Scientist: The target is an NYN domain-containing protein from Archaea, possibly one domain of it, with this sequence: MAIKQKIGIQRIKEYLSARKEGRKKIGVLVDGPNMLRKEFNLNLKEIREILDSYGDVKIAKVFINQYAGEKLVEAIENQGFEPVVTSGDVDVKMAVEAMEIIYNDSIDVLALVTRDADFKAVLQKAMEKGKETIIIGAEPGFSAALKNAADIAICLNEDEE
The starting design is a 68-residue minibinder: NERLFRRAVRRLARALKARASSKKGRRVIELYAEYPVRNPRKFSSIEEVERDMRALLALFGALGDDDQ

A model of the two together, with the target as the first chain:
């Protein structure tokens, strides 16, 4: 009997729990403009829960531009993330901070929440430095190159079994 | 020697910023360069820093004509 149903977040948590090996320290960076879009209905608490099933989240940041409203900033904080407000290019600041995590000996796992293939080079450097990598994205526009570059790829809105 | 390494990082950043093809490229080098300057022991060589800077430039399409 084949049952097709939406079991997204529980299935993801089970997958990660099965791969868990000890107490991993996780740094997660969220590409605000790329992922905090109305069509995705992204839930930062779900991302936190997914990662908590894999390790201890020590760094949790959402990158947003200087025009972000006070309500968005507050919502990010209430979901357990640090809003990083940057002037100009969010992706530049996020890439630099990702590189700093790669050199942070207290972090074992770099998790990036973005669809942007441009972050492939960051994932490659992370693995070179011995970091485990997780990429979390959503369709449409979730780069195949990005999914193939990470150790673990999670698609938030994928319903297929 | 950490002092020599920091000087090399600053020279490298200046050179790559001068050749960057975009404002975004210059900005990413400017922001990134402070990390190896403040944390020289995290890096195995100046060549590692250069690879990082070039990868960041490529990420944003800012390598210009010297990208072979």
């Amino acid at each position: 009997m084949a049952i097709k149903q939406k079991i997204g977040i529980q299935r993801i948590k089970e997958y990660l729990s099965a791969r868990k090996e000890g107490r991993k320290k996780i740094g997660v960076l969220v590409d605000g403009p790329n992922m905090l879009r109305k069509e995705f209905n992204l839930n930062l608490k779900e991302i936190r829960e997914i990662l908590d099933s894999y390790g201890d989240v020590k760094i949790a940041k959402v990158f947003i531009n200087q025009y972000a409203g006070e309500k968005l900033v507050e919502a990010i904080e209430n979901q357990g993330f640090e809003p990083v407000v940057t002037s100009g290019d969010v992706d530049v600041k996020m890439a630099v901070e990702a590189m700093e995590i790669i050199y942070n000996d207290s972090i074992d796992v770099l998790a990036l929440v973005t669809r942007d293939a441009d972050f492939k080079a960051v994932l490659q450097k992370a693995m070179e430095k011995g970091k485990e990598t997780i990429i979390i994205g959503a369709e449409p526009g979730f780069s195949a190159a990005l999914k193939n570059a990470a150790d673990i790829a999670i698609c938030l809105n994928e319903d297929e079994e | 020697n950490e002092r020599l390494f920091r000087r090399a990082v600053r020279r490298l950043a200046r050179a790559l910023k001068a050749r960057a093809s975009s404002k975004k490229g210059r900005r990413v080098i400017e922001l990134y360069a402070e990390y190896p300057v403040r944390n020289p022991r995290k890096f195995s060589s100046i060549e590692e820093v250069e690879r990082d800077m070039r990868a960041l430039l490529a990420l944003f399409g800012a390598l210009g004509d010297d990208d072979q």
The structures here are modelled and every binding outcome is computed from them, so each is a prediction, not a measurement. The first step is E48P, in helix 3 of the binder. True or false: with this mutation, the binder no longer binds the target as well as the working design.

Colleague: True, and by a wide margin: it is predicted to bind far less well. Glu48 hydrogen-bonds to the target's Tyr103, lies against its ring, and forms salt bridges with the target's Lys125 and Lys129. Pro48 keeps only a slight touch on Tyr103. The binder's Arg38 picks up a salt bridge with the target's Glu100, but that doesn't make up for it. Losing a negative charge that faces lysines is the likely reason. Glu48 stays.

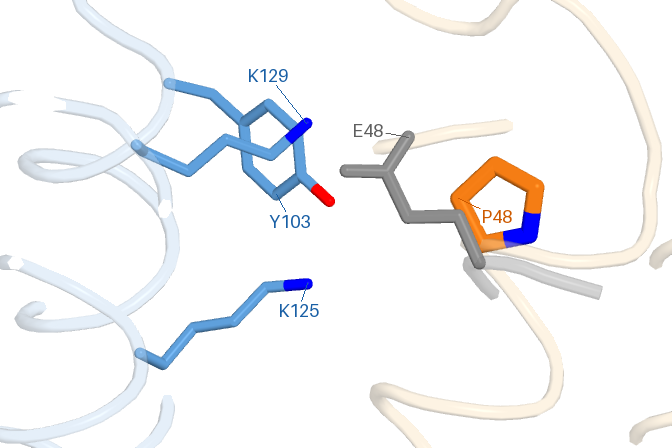
E48P in close-up, with the old side chain in gray, the new one in orange, and the target's Tyr103, Lys125 and Lys129 in blue. The close-ups each come from a single predicted structure, whose polar contacts are dashed; only those that persist from model to model count as bonds in the text.

Scientist: Next is V28L, in helix 2 of the binder. I would like to ask, if you don't mind, whether it is bad news for binding.

Colleague: Yes, it's bad news: the prediction is plainly worse. Val28 sits against the target's Val92, and Leu28 does too. The binder's Leu59 even gains contact with the target's Ala121. So the contacts don't explain the drop; the larger side chain may simply fit less well. Val28 stays in the working design.

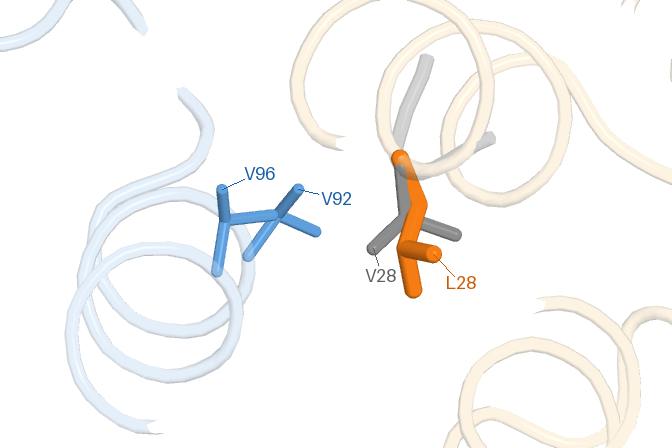
V28L in close-up, with the target's Val92 and Val96.

Scientist: Then D65P, in the loop near the binder's C-terminus. Does this variant retain less affinity for the target than the working design?

Colleague: No, it is predicted to hold more. Yet neither Asp65 nor Pro65 makes a steady contact with the target, so the interface gives no reason for the gain. Proline does stiffen a chain, but nothing here shows that this is what helps. D65P is carried forward.

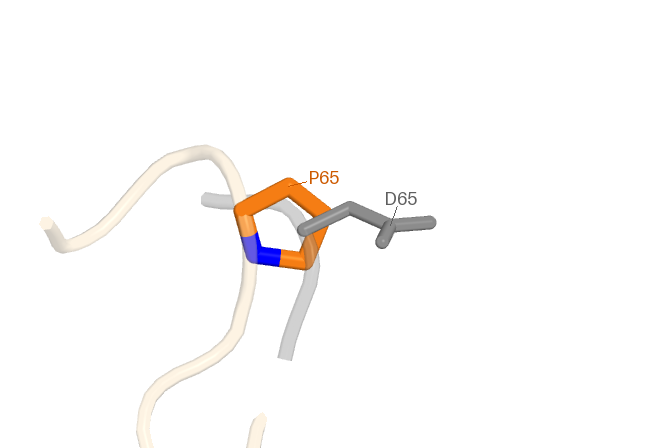
D65P in close-up, with no target residue close enough to be drawn.

Scientist: On that design, the next step is K42H, in the loop between helices 2 and 3. Describe its binding consequence.

Colleague: Decline, and a large one in the predictions. Lys42 forms a salt bridge with the target's Asp105. His42 loses it and only grazes the target's Tyr103. Histidine is shorter than lysine and mostly uncharged at neutral pH, so it probably can't replace that charge pairing. Lys42 stays.

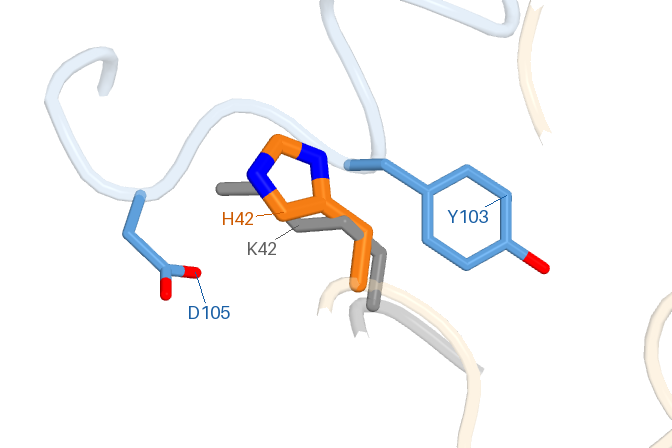
K42H in close-up, with the target's Tyr103 and Asp105.

Scientist: Y32K is next, in the middle of helix 2. Would it be a stronger or a weaker candidate for binding the target?

Colleague: Weaker, it seems, and by a lot in the computed ranking. Tyr32 rests on the target's Val96 and Met99, a greasy patch. With Lys32 the model doesn't settle on a trustworthy arrangement, so there are no new contacts to interpret. A charged side chain in place of an aromatic one is likely a poor match for valine and methionine. Tyr32 stays.

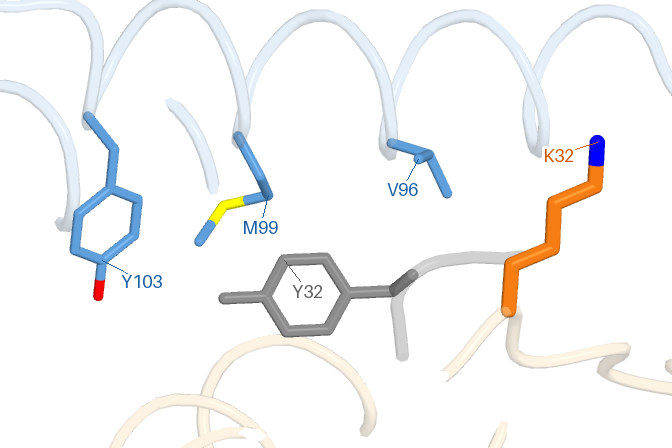
Y32K in close-up, the variant laid onto the earlier design's pose, with the target's Val96, Met99 and Tyr103.

Scientist: Now F60Y, in helix 3. Is it likely to make the binder stickier toward the target?

Colleague: No, likely much less sticky, according to the prediction. Phe60 contacts the target's Asp91, Val92 and Ala95, while Tyr60 keeps only Val92. The two rings differ by one hydroxyl, so the added polarity is probably unwelcome at this largely nonpolar spot. Phe60 stays.

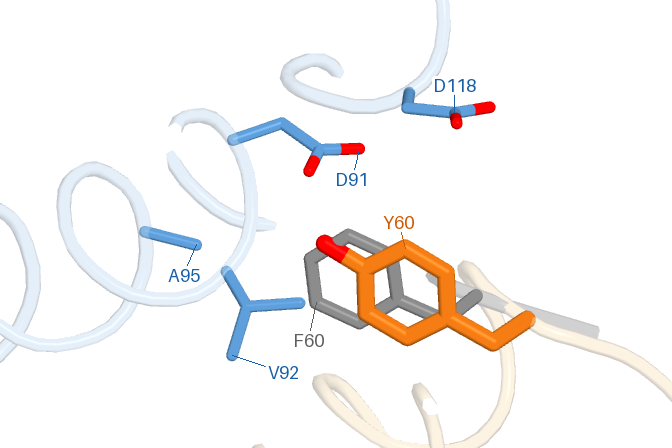
F60Y in close-up, with the target's Asp91, Val92, Ala95 and Asp118.

Scientist: The same position again, this time with F60W. True or false: with this mutation, the binder no longer binds the target as well as the working design.

Colleague: True, it is predicted to bind less well. Trp60 keeps contact with the target's Asp91 and Val92 and adds a hydrogen bond to Asp91, but it loses Ala95. Elsewhere, the binder's Lys24 gives up a salt bridge with the target's Asp89. Tryptophan's larger, more polar ring system seems to suit the spot less well than phenylalanine's plain ring. Phe60 stays.

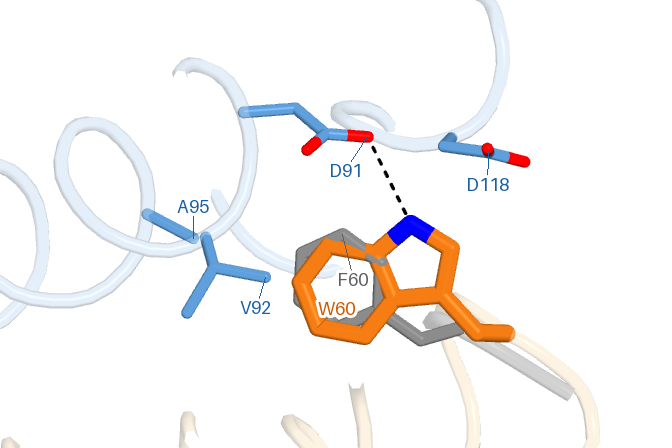
F60W in close-up, with the target's Asp91, Val92, Ala95 and Asp118.

Scientist: The next step is Y35R, toward the end of helix 2. I would like to ask, if you don't mind, whether this one is bad news for binding.

Colleague: Yes, it's very bad news in the predictions. Tyr35 lies against the target's Glu100 and Tyr103. Arg35 forms a salt bridge with Glu100 and reaches Val96, but it loses Tyr103 and comes near the target's Lys93, which is also positive. Giving up the aromatic contact for a charge is the probable cost. Tyr35 stays.

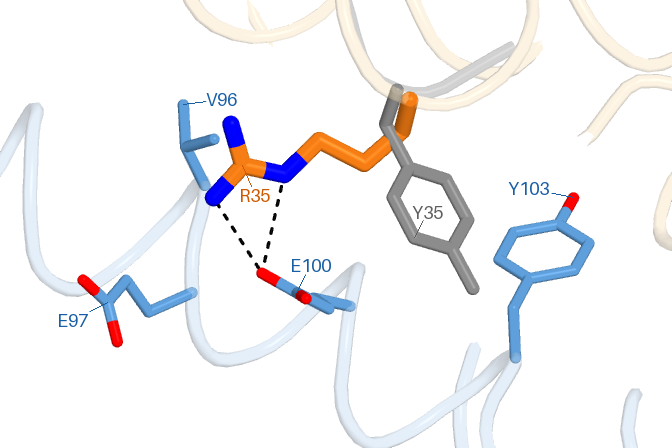
Y35R in close-up, with the target's Val96, Glu97, Glu100 and Tyr103.

Scientist: And Y35F, at that same position? Does this variant retain less affinity for the target than the working design?

Colleague: No, it is predicted to hold more. Phe35 keeps the contacts with the target's Glu100 and Tyr103, and the binder's Lys42 now lies against Tyr103 as well. The ring remains and only the hydroxyl goes, which suggests that a plain aromatic surface is what suits this spot. Y35F is carried forward.

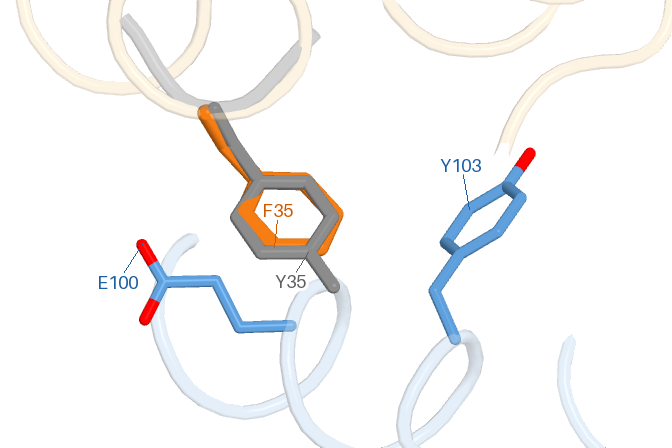
Y35F in close-up, with the target's Glu100 and Tyr103.

Scientist: With Phe35 in place, the next step is K24M, early in helix 2. Describe its binding consequence.

Colleague: Decline, in the computed ranking. Lys24 forms a salt bridge with the target's Asp91 and also contacts Asp89 and Val92. Met24 keeps only Val92. Methionine is similar in length but has no charge, so losing the attraction to those aspartates is the likely reason. Lys24 stays.

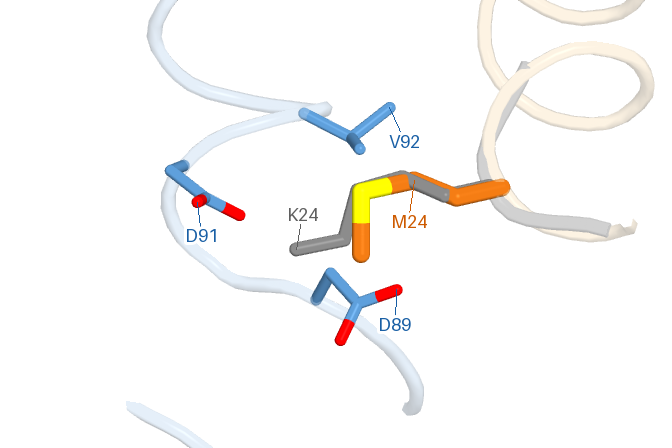
K24M in close-up, with the target's Asp89, Asp91 and Val92.

Scientist: K24Y tries an aromatic residue there instead. Would it be a stronger or a weaker candidate for binding the target?

Colleague: Weaker, it seems, from the predictions. Tyr24 keeps no more than a light touch on the target's Val92, and the contacts with Asp89 and Asp91 are gone. This fits the same inference as K24M: beside these acidic residues, a positive charge is hard to replace. Lys24 stays.

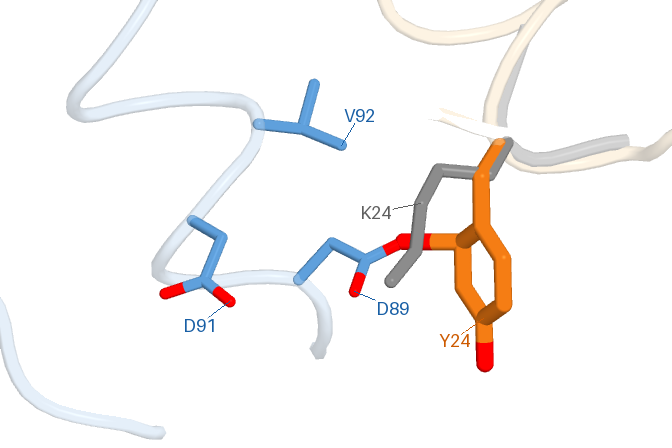
K24Y in close-up, with the target's Asp89, Asp91 and Val92.

Scientist: Back to position 32 in helix 2, with Y32H. Is it likely to make the binder stickier toward the target?

Colleague: No, likely far less sticky, by the prediction. Tyr32 contacts the target's Val96 and Met99, and His32 keeps only Val96. The whole binder also shifts in the model, so the drop can't be pinned on that one lost contact. Still, a smaller, more polar ring is probably a weaker partner for this greasy patch. Tyr32 stays.

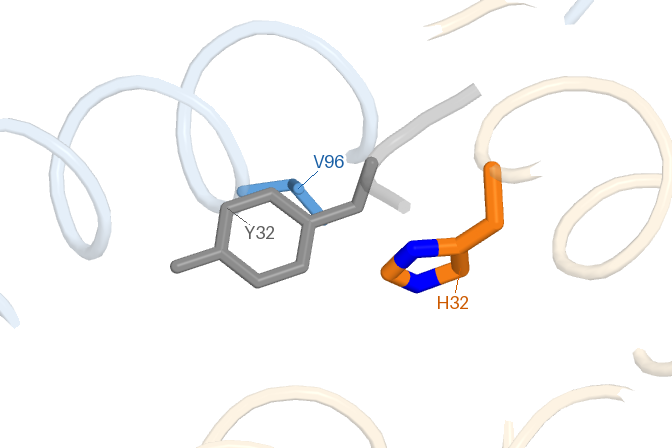
Y32H in close-up, the old binder laid onto the new pose, with the target's Val96.

Scientist: Next comes D52T, in helix 3. True or false: with this mutation, the binder no longer binds the target as well as the working design.

Colleague: True, and the predicted loss is large. Asp52 forms a salt bridge with the target's Lys125, hydrogen-bonds to Tyr103, and touches both Tyr103 and Met99. Thr52 keeps the hydrogen bond and Met99 but has no link to Lys125. The binder's Lys42 also loses its contact with Tyr103. Losing the partner for Lys125 is the likeliest reason. Asp52 stays.

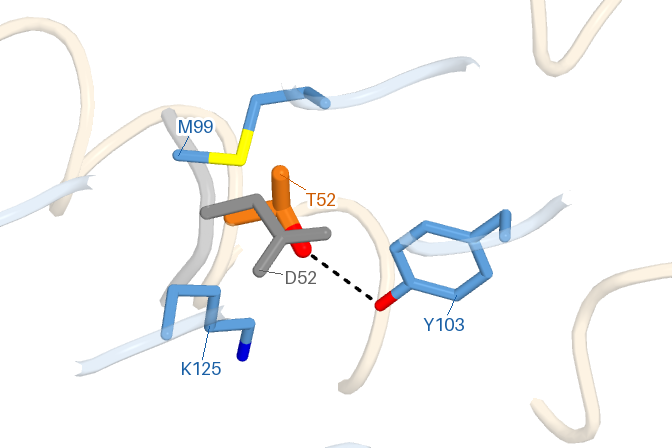
D52T in close-up, with the target's Met99, Tyr103 and Lys125.

Scientist: L59M is next, also in helix 3. I would like to ask, if you don't mind, whether it is bad news for binding.

Colleague: No, it's good news: the prediction improves. Leu59 contacts the target's Asp118 and Ala121. Met59 touches those and also Ala95, Phe119 and Val122. Methionine is longer and more flexible, so the broader contact may contribute, though this step alone can't prove it. L59M is carried forward.

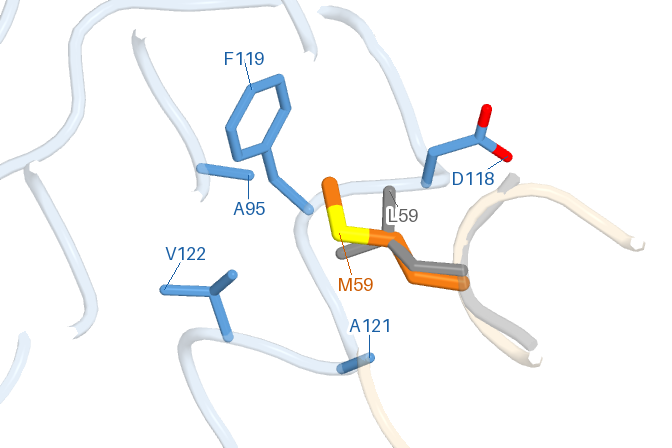
L59M in close-up, with the target's Ala95, Asp118, Phe119, Ala121 and Val122.

Scientist: Now D52N, on the design with Met59. Does this variant retain less affinity for the target than the working design?

Colleague: No, it is predicted to retain about the same. Asn52 gives up the salt bridge but hydrogen-bonds to both Lys125 and Tyr103 of the target, and it still touches Met99. Nearby, the binder's Leu31 gains the target's Val96 while Tyr32 loses it. A polar link to Lys125 may therefore be enough here, even without full charge. With no clear gain, Asp52 stays.

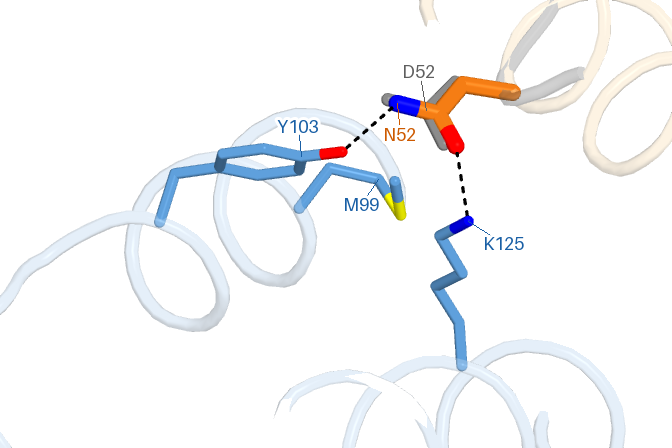
D52N in close-up, with the target's Met99, Tyr103 and Lys125.

Scientist: F60Y comes up again, now with Phe35 and Met59 present. Describe its binding consequence.

Colleague: Decline, again only as a prediction. This time Tyr60 hydrogen-bonds to the target's Asp91 and to the backbone of Val92, and keeps contact with both residues. It loses Ala95, however, and the binder's Met59 loses Ala121. The new hydrogen bonds don't appear to repay the hydroxyl's cost at this mostly nonpolar spot. Phe60 stays.

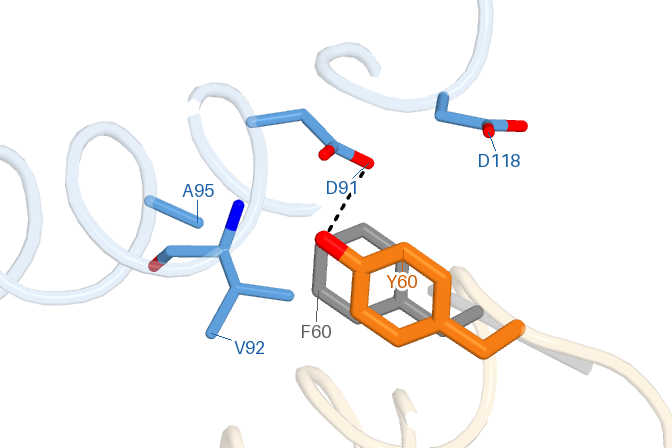
F60Y in close-up on this later design, with the target's Asp91, Val92, Ala95 and Asp118.

Scientist: And M59A, which trims the side chain at position 59? Would it be a stronger or a weaker candidate for binding the target?

Colleague: Neither; it seems equivalent in the predictions. Ala59 only brushes the target's Asp118 and Ala121, far less than Met59 does. The binder's Phe60 moves onto Asp118, Phe119 and Val122, giving up Val92, and that may compensate. So broad contact from residue 59 itself is not clearly essential. Met59 stays.

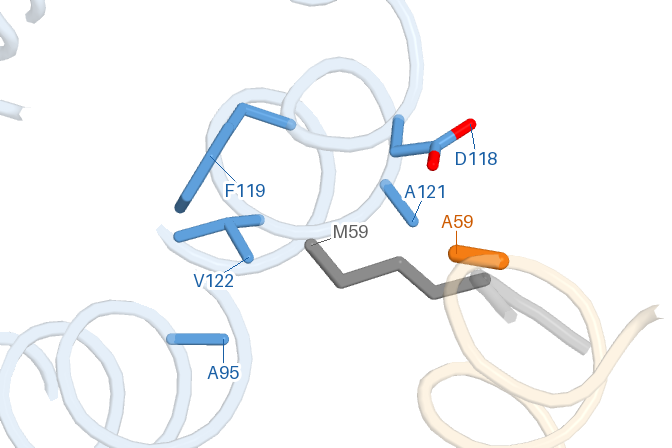
M59A in close-up, with the target's Ala95, Asp118, Phe119, Ala121 and Val122.

Scientist: Where does that leave the working design?

Colleague: It carries D65P, Y35F and L59M, and it is the overall best, predicted to bind far better than the starting design. Its sequence is: NERLFRRAVRRLARALKARASSKKGRRVIELYAEFPVRNPRKFSSIEEVERDMRALLAMFGALGPDDQ

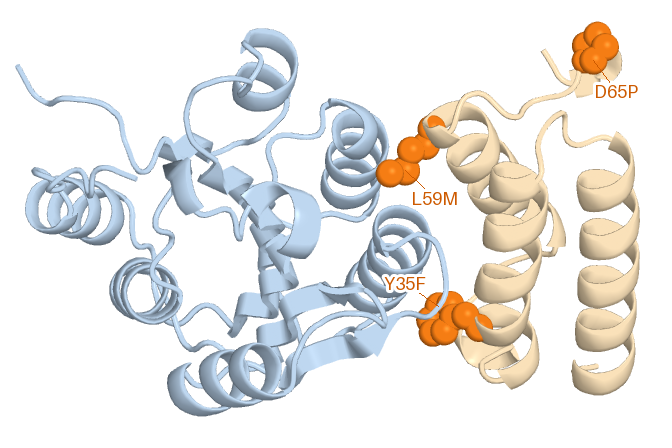
The whole final complex, with the target in pale blue, the binder in pale orange, and the side chains that differ from the start as orange spheres.

Scientist: So what does this target want from a binder?

Colleague: The predictions favor a greasy strip with charges matched around it. At position 24, they favor lysine, facing the target's Asp89 and Asp91; methionine and tyrosine both fall short. At 28, valine against Val92 ranks above leucine. At 32, tyrosine suits Val96 and Met99, while lysine and histidine do badly. At 35, a plain phenylalanine ring against Glu100 and Tyr103 is favored over tyrosine, and arginine is to be avoided.

At 42, keep lysine near Asp105 and Tyr103, not histidine. In helix 3, Glu48 and Asp52 answer the target's lysines. Proline at 48 and threonine at 52 cost a lot, but asparagine at 52 holds level, so there a polar partner for Lys125 seems to matter more than full charge.

At 60, phenylalanine is favored over tyrosine and tryptophan, even when those add hydrogen bonds. Position 59 is more forgiving: methionine ranks above leucine, yet alanine about matches methionine. Proline at 65 helps for reasons the contacts don't show. Phe43 and Leu56 also touch the target, at Tyr103 and Met99, but neither was varied, so their importance is still open.